Target, a CheW-like domain-containing protein from Salinivirgaceae: MTILQHSISVLNYKLGKEILAVNVANVLEVLRNEGVTPIPRSENFVRGIVQFRGEIITVIDFSEKLNLYNNEPTTGKVVIVFNIETPDHSFKVGILADDVMAVENIQPNDIKQVDEITHYYNPEYLEGVVNINDQFVIVLDINKVFSHKEIELIQSVTNEKQ

Starting binder, a nanobody of 125 residues: QVQLVESGGGVVQPGRSLRLSCAASGSISNEFFMGWYRQAPGKQRELVASIFSAVDYINYADSVKGRFTISRDNSKNTMYLQMNSLKPEDTAVYYCYALYNDNGGPPSGDLTSYWGQGTQVTVSS

Backbone model:
Amino acid sequence: MTILQHSISVLNYKLGKEILAVNVANVLEVLRNEGVTPIPRSENFVRGIVQFRGEIITVIDFSEKLNLYNNEPTTGKVVIVFNIETPDHSFKVGILADDVMAVENIQPNDIKQVDEITHYYNPEYLEGVVNINDQFVIVLDINKVFSHKEIELIQSVTNEKQ
Amino acid sequence: QVQLVESGGGVVQPGRSLRLSCAASGSISNEFFMGWYRQAPGKQRELVASIFSAVDYINYADSVKGRFTISRDNSKNTMYLQMNSLKPEDTAVYYCYALYNDNGGPPSGDLTSYWGQGTQVTVSS
């Protein structure tokens, strides 16, 4: 008898003192940050742009976007390139991170709602928390992190620099 | 479907070296993520070293930094783990892991995990 396990693969990454996780299905690439090109910005969380496979990708400071102020700003050693899918949009965006750690296979039932975490994070994109090797990992649905207005901003920056 | 086969494990004295190989049955140039994991008796499986495909971004567990080196040879469809200055706490079964887009190309939500069967590494005096 084969027991079917329904696991998902998540990318664990470091942002300040937090360990975050997103579904690997949204991750296109992990880049070394060898220079984000700054642009005149209309929002604090837009750090600039990078070239990715012939495209211009807007780069976001995720600490500022998520209001996850911890104790230290991101070092920005890594740019994680995401493909974001919403009902109305499909677009690419780069996210600054301190490091990428691992790909982990987790069971969705292992993701727990923690009321104190839900109180501080926007519940629309917070999937919950999972314990991996005695560390709490905050699981996000990256497809829900950006508002319509933010998506329009991200796409306008990309189109302006094409 | 991809098959992963590890080799190169064995019994060695502390301070010696081993090189593990993970041969893949298909091209590894399209993997999003490849890695070496290990499991010691009575412990959970843990990441040892990993490589993200397109830019060869490499990450190491703190316990092996400076001693282990991950690499790959896409022409041979093989990933390697060079393990230097081995310690008794490195004793474990070592597993190769790959995360593939079975359709080729960038990740698009159809990723499949593949594990090797494991190779034993024993470091004893």
């Amino acid at each position: 008898m084969t027991i079917l396990q329904h696991s998902i693969s998540v990318l664990n990454y470091k942002l300040g003192k937090e360990i975050l996780a997103v579904n690997v299905a949204n991750v296109l690439e992990v880049l070394r940050n060898e220079g984000v090109t700054p642009i005149p910005r209309s929002e604090n969380f837009v750090r600039g742009i990078v070239q990715f496979r012939g495209e211009i990708i807007t780069v976001i400071d995720f600490s500022e976007k998520l209001n996850l102020y911890n104790n230290e700003p991101t070092t920005g050693k890594v740019v994680i390139v995401f493909n974001i899918e919403t009902p109305d949009h499909s677009f690419k965006v780069g996210i600054l991170a301190d490091d990428v750690m691992a790909v982990e296979n987790i069971q969705p039932n292992d993701i727990k709602q923690v009321d104190e975490i839900t109180h501080y994070y926007n519940p629309e994109y917070l999937e919950g928390v999972v314990n991996i090797n005695d560390q709490f990992v905050i699981v996000l649905d990256i497809n829900k992190v950006f508002s319509h207005k933010e998506i329009e901003l991200i796409q306008s920056v990309t189109n302006e620099k094409q | 479907q991809v098959q992963l086969v590890e080799s190169g494990g064995g019994v060695v004295q502390p301070g010696r070296s081993l090189r593990l190989s993970c041969a893949a049955s298909g091209s590894i140039s399209n993997e999003f993520f490849m890695g070496w994991y290990r499991q010691a008796p009575g412990k959970q499986r843990e990441l040892v070293a990993s490589i993200f495909s397109a830019v060869d971004y490499i990450n190491y567990a703190d316990s092996v930094k400076g001693r282990f080196t991950i690499s790959r040879d896409n022409s041979k469809n093989t990933m390697y783990l060079q393990m230097n200055s081995l310690k008794p706490e490195d004793t474990a079964v070592y597993y190769c892991y790959a995360l593939y887009n079975d359709n080729g190309g960038p990740p698009s939500g159809d990723l499949t995990s593949y594990w090797g069967q494991g190779t034993q590494v024993t470091v004893s005096s």

The site consists mainly of target strands, including Leu28 to Arg32 and Asp99 to Asn105, with helical Val24 and Ala25 and loop residue Val27 alongside. It offers many aliphatic side chains, exposed backbone, and charged residues such as Glu29, Arg32 and Asp99. The nanobody meets it with all three complementarity-determining regions (CDRs) and part of its framework. Residues are numbered sequentially along each chain, with no antibody numbering scheme, and every mutation is in the binder. All structures and binding outcomes described here are computed predictions, not measurements.

Step 1, Phe33Val/Asn59Leu, scores far below the starting design, which remains the running best. Originally Phe33 in CDR1 rests against target Val103, while Asn59 in CDR2 hydrogen-bonds to the backbone of target Val100 and Met101. Valine has less reach than phenylalanine, and a leucine side chain cannot form hydrogen bonds. The variant has no reliable binding pose, and either change could be responsible.

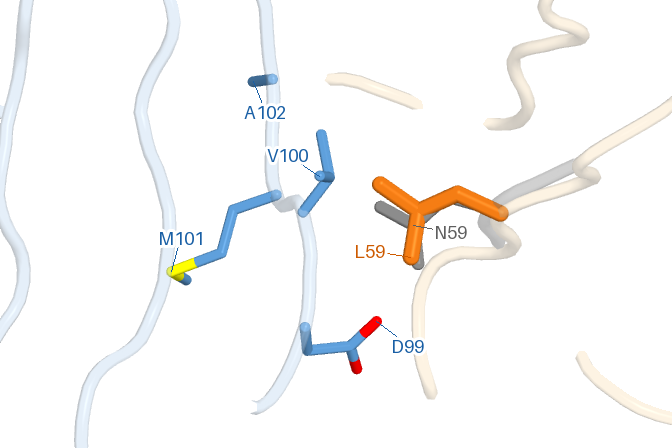
Asn59Leu beside target Asp99, Val100, Met101 and Ala102, with the old side chain gray, the new one orange and target residues blue. Throughout, dashed lines are the polar contacts of just the one model drawn; a bond that most other predictions lack is treated as absent in the text.

Step 2, Asp110Gly, brings a large predicted loss and is discarded. Asp110 in CDR3 has no steady contact with the target, yet the variant cannot be placed with confidence. The contacts do not explain this, though glycine may loosen the loop.

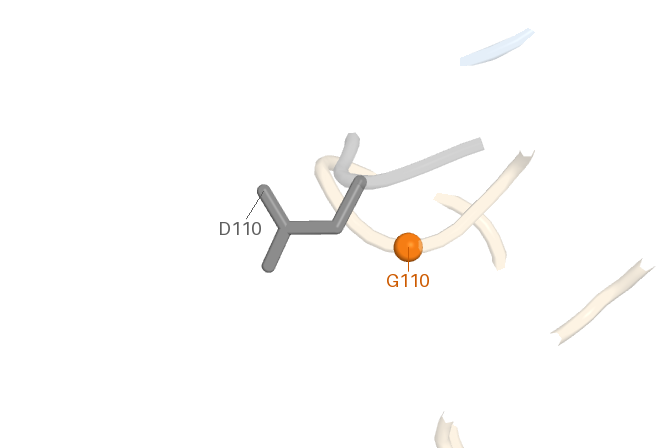
Asp110Gly, with no target residue near enough to draw.

In step 3, Phe33Asp, the modelled interaction gets much weaker, and phenylalanine stays. The ring that covered target Val103 gives way to a short, charged side chain, and no dependable pose emerges. A carboxylate is costly to bury against valine, so this position probably needs a nonpolar surface.

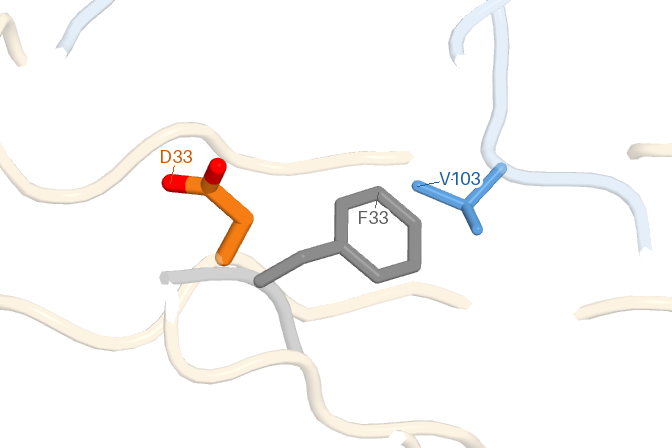
Phe33Asp next to target Val103.

Step 4, Tyr57Lys/Pro106Gly, is superior by the score and becomes the running best. In CDR2, Tyr57 lay against target Val30, Val78 and Val100 and hydrogen-bonded to Asp99. Lys57 instead forms a salt bridge with that aspartate and a hydrogen bond to the Val100 backbone. In CDR3, Pro106 only grazed target Leu28 and Arg53, and glycine makes no steady contact.

The pose also shifts. Binder Phe32 gains contact with target Glu29 and Val30, and Phe33 with Ala102, while binder Leu47, Phe52 and Asn59 each give up some contact. Charge pairing is a plausible source of the gain, but the two mutations cannot be credited separately.

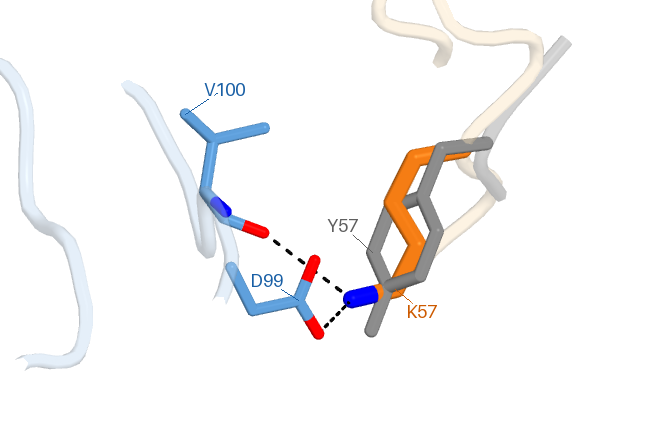
Tyr57Lys with target Asp99 and Val100, the old binder superimposed on the new pose.

Step 5, Tyr97Ile/Ser108Tyr, is expected to hurt badly and is set aside. Both CDR3 residues had only glancing contacts, Tyr97 with target Ser9 and Val103, and Ser108 with target Asn83 and Glu85. The variant has no well-defined pose. Losing one ring or making room for another might disturb the loop, but such light contacts cannot settle the cause.

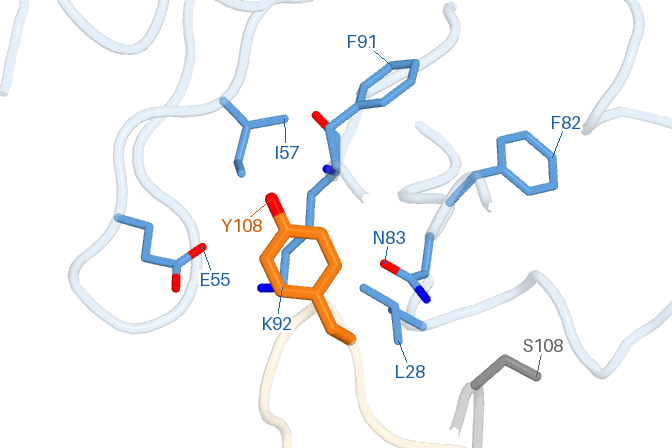
Ser108Tyr, superimposed on the earlier pose, near target Leu28, Phe82, Asn83, Phe91 and Lys92.

Step 6, Lys57Leu, is far inferior by the score, so lysine is retained. Leucine can supply neither the salt bridge to target Asp99 nor the side-chain hydrogen bond to the Val100 backbone, and the predicted pose becomes unreliable. Since tyrosine also bonded to Asp99, this position appears to need a long side chain with a hydrogen-bond donor at its tip.

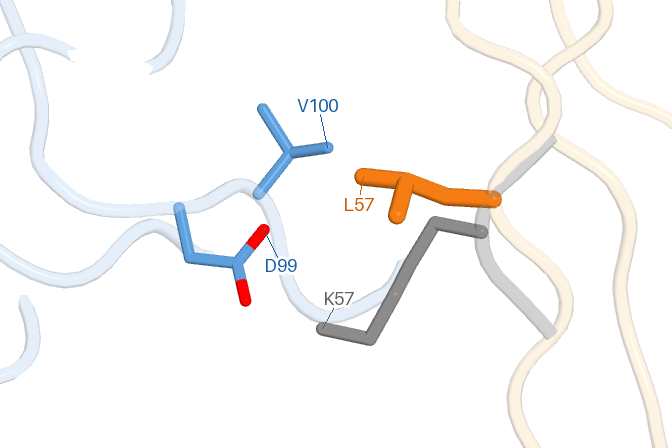
Lys57Leu beside target Asp99 and Val100.

Step 7, Phe33Ile/Lys57His, gives another large predicted loss and is dropped. Isoleucine keeps position 33 hydrophobic but lacks the broad ring that covered target Ala102 and Val103. Histidine is shorter than lysine and mostly uncharged at neutral pH, so it is probably a poorer partner for target Asp99. No convincing pose is found, and the blame cannot be divided.

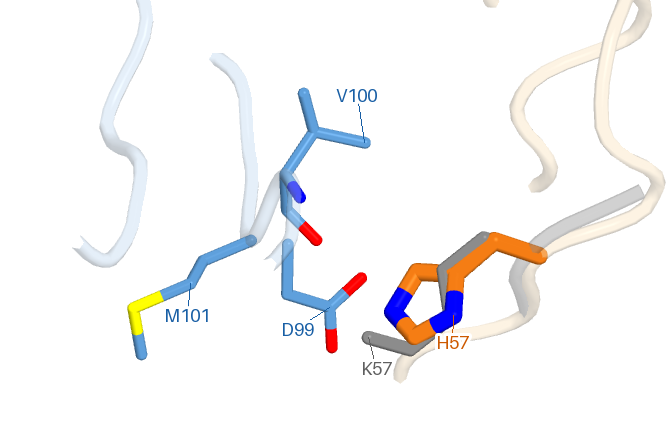
Lys57His, superimposed on the earlier pose, with target Asp99, Val100 and Met101.

Step 8, Asp56Leu/Leu99Gly, scores well below the running best and is rejected. Asp56 in CDR2 only brushed target Arg32, whereas binder Leu99 in CDR3 sat against target Val24 and Val103. The variant's placement is uncertain. Stripping the side chain from between those valines is the likelier cause, although the change at 56 may contribute.

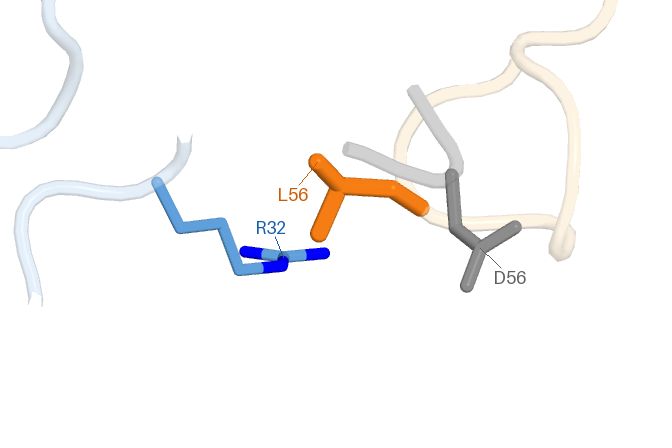
Asp56Leu near target Arg32, with the variant superimposed on the earlier pose.

With step 9, Asp110Gly/Leu111Lys, the modelled interaction gets much stronger, and both CDR3 mutations are carried forward. Leu111 made nonpolar contact with target Val27. Lys111 lies against Val24 and hydrogen-bonds to the backbone of both Val24 and Val27, a dual role that suits a hydrocarbon stem ending in an amino group. Position 110 remains marginal, just skimming target Ala25. In CDR2, Ala54 gains contact with target Glu29, and Val55 with Leu31.

Asp110Gly alone was a large predicted loss in step 2, so its effect may depend on context. Lys111 is the obvious candidate for the gain, but it is not tested alone, and the background has also changed since that step.

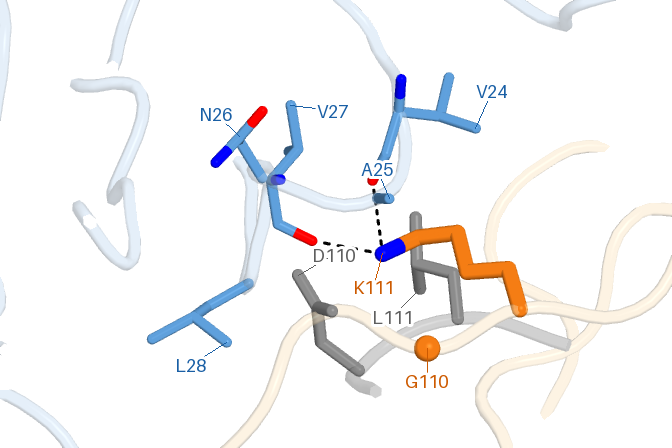
Asp110Gly/Leu111Lys beside target Val24, Ala25, Asn26, Val27 and Leu28.

Step 10, Asp56Tyr/Ser108Trp, is markedly inferior by the score and is not kept. Tyr56 loses the aspartate's faint contact with target Arg32. Trp108 reaches beyond the serine's neighbors, target Leu28 and Asn83, to Ala25, Glu85 and Ser90, but touches them all only lightly. The added aromatic bulk seems to find no snug pocket, though this hardly explains so large a loss.

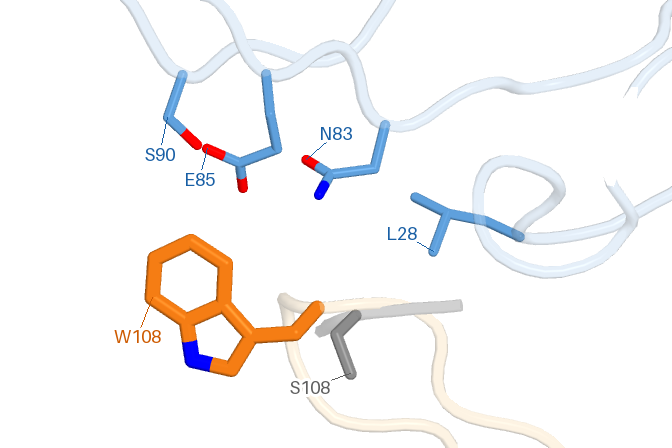
Ser108Trp among target Leu28, Asn83, Glu85 and Ser90.

Step 11, Leu99Tyr, is expected to hurt greatly, and leucine stays. Tyrosine keeps contact with target Val24 and adds a hydrogen bond to its backbone, but no longer rests on Val103. The pose shifts, so that binder Asp56 gains a salt bridge with target Arg32, while Lys111 loses its bond to Val24, Phe52 leaves Val103 and Ala54 leaves Glu29. Leucine apparently fits between the two valines better than the longer, rigid tyrosine.

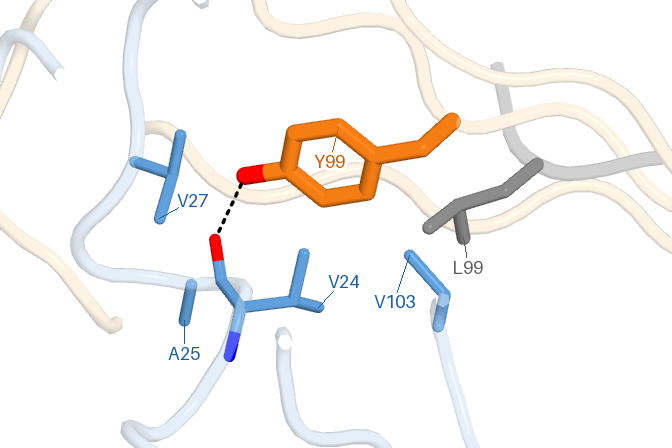
Leu99Tyr with target Val24, Ala25, Val27 and Val103.

Step 12, Pro107Ser/Gly109Asp, produces a large predicted loss and is abandoned. In CDR3, Pro107 lay loosely by target Leu28, Asn83 and Lys92, and Gly109 by Val24, Ala25, Val27 and Leu28. Neither replacement holds a steady contact. The binder moves, gaining contacts that include the Asp56 bridge to target Arg32, but Phe33 parts from Ala102, Phe52 from Met101 and Ala54 from Glu29. Proline and glycine have unusual backbone preferences, so replacing them may reshape the loop.

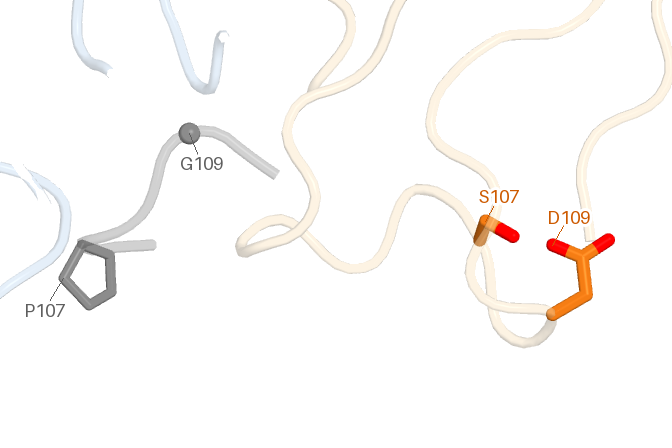
Pro107Ser/Gly109Asp, the old binder superimposed on the new pose, with no target residue near enough to draw.

Step 13, Phe32His, scores far below the running best, which is unchanged. Phe32 in CDR1 covers target Val27 and Val30, and with histidine there is no trustworthy pose. Both residues have flat rings, so the smaller size and greater polarity of histidine probably suit these valines poorly.

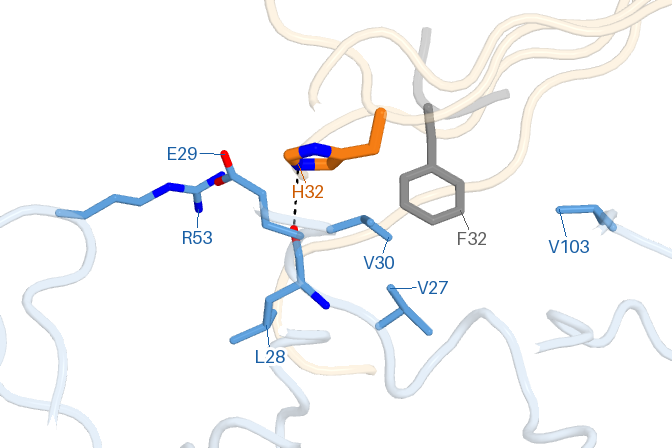
Phe32His near target Val27, Leu28, Glu29, Val30, Arg53 and Val103.

Step 14, Gly106Val/Ser108Glu, makes the modelled interaction much weaker and is discarded. Gly106 had skimmed target Leu28 and Arg53, and Ser108 Leu28 and Asn83, but neither new side chain finds a steady partner. In the shifted pose, binder Asp56 again pairs with target Arg32, while Phe52 and Leu99 lose Val103 and Ala54 loses Glu29. Changes at the rim can apparently unseat central contacts.

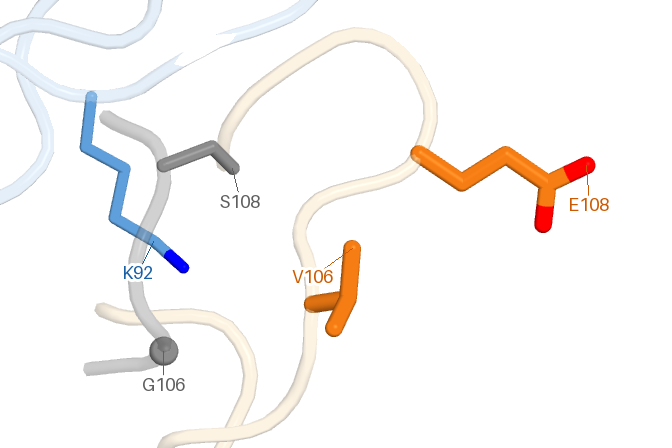
Gly106Val/Ser108Glu near target Lys92, the old binder superimposed on the new pose.

Step 15, Gly109Lys, is a large predicted loss, so glycine remains. Glycine lay close to target Val24, Ala25, Val27 and Leu28, whereas lysine only grazes Leu28, and binder Lys111 loses its hydrogen bond to Val24. Together with step 12, this suggests that the loop approaches the target best with no side chain at 109.

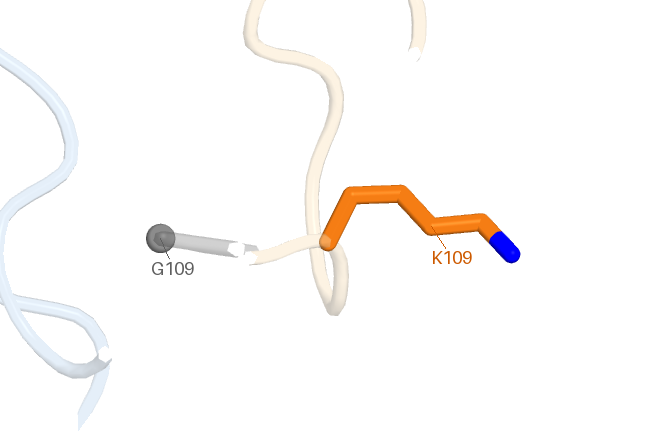
Gly109Lys, the old binder superimposed on the new pose, with no target residue near enough to draw.

Step 16, Asp56Gly/Asn59Gln, is far inferior by the score and is set aside. Gly56 gives up the light contact with target Arg32. Gln59, one methylene longer than asparagine, still touches target Met101, but its hydrogen bond moves from the Met101 backbone to that of Val100. Binder Tyr97 gains a bond to target Ser9, while Phe52 loses Met101 and Lys111 its bond to Val24. Either the longer amide or the more flexible CDR2 could be responsible.

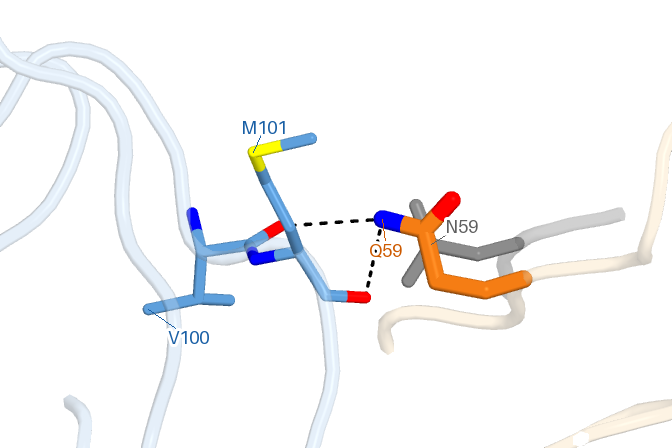
Asn59Gln beside target Val100 and Met101.

Step 17, Val55Ile, is expected to help and becomes the running best. Like valine, isoleucine in CDR2 nestles against target Val30, Leu31 and Arg32 and keeps a backbone hydrogen bond to Arg32. No new partner appears, and binder Phe52 loses contact with target Val103. The extra carbon may fill the space more closely while preserving the branched shape that suits a strand.

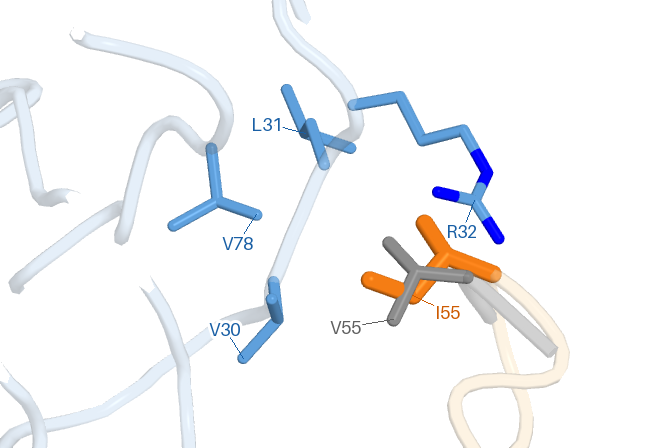
Val55Ile with target Val30, Leu31, Arg32 and Val78.

Step 18, Ala54Ser, scores about level with the running best, and alanine is kept. Serine preserves this CDR2 position's contact with target Glu29 and adds hydrogen bonds to Glu29 and the Val30 backbone. Those bonds may merely repay the cost of taking the hydroxyl out of water.

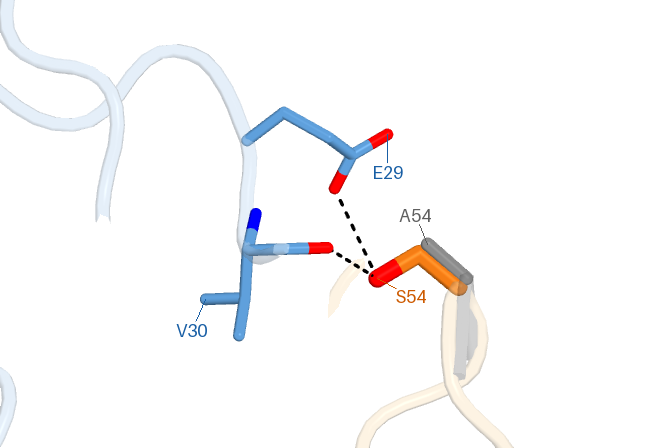
Ala54Ser next to target Glu29 and Val30.

The best design overall is that of step 17, carrying Val55Ile/Tyr57Lys/Pro106Gly/Asp110Gly/Leu111Lys. It scores far above the start, and its interface is predicted with confidence.

Its sequence is: QVQLVESGGGVVQPGRSLRLSCAASGSISNEFFMGWYRQAPGKQRELVASIFSAIDKINYADSVKGRFTISRDNSKNTMYLQMNSLKPEDTAVYYCYALYNDNGGGPSGGKTSYWGQGTQVTVSS

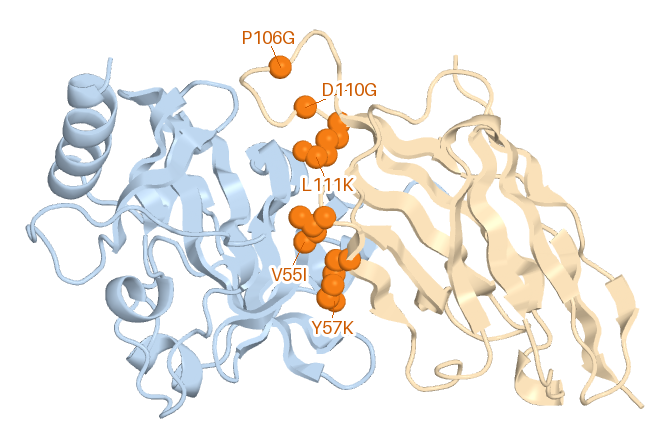
The whole final complex, with the target pale blue, the binder pale orange and side chains that differ from the start as orange spheres.

Against this target, the predictions favor a hydrophobic center. Binder Phe32 covers target Val27 and Val30, Phe33 covers Ala102 and Val103, and Leu99 spans Val24 and Val103. At 55, isoleucine is preferred to valine along target Val30 to Arg32, and at 54 either small residue, alanine or serine, serves beside Glu29. Binder Phe52, against target Leu11 and Val100 to Ala102, and framework Tyr37, bonded to the Val103 backbone, also support the modelled interface but were never varied.

Around this center, the predictions favor long hydrogen-bond donors: Lys57 for target Asp99, and Lys111, introduced with Gly110, for the backbone of Val24 and Val27. Binder Asn59 stays against target Met101, and position 109 is best left as glycine, whose backbone bonds to that of target Ala25 in the final model.

The predictions disfavor polar replacements for Phe32 or Phe33, leucine at 57, tyrosine at 99 and, in the combinations tried, larger side chains along 106 to 109. They also give little reward for new hydrogen bonds or salt bridges that come at the expense of the existing fit.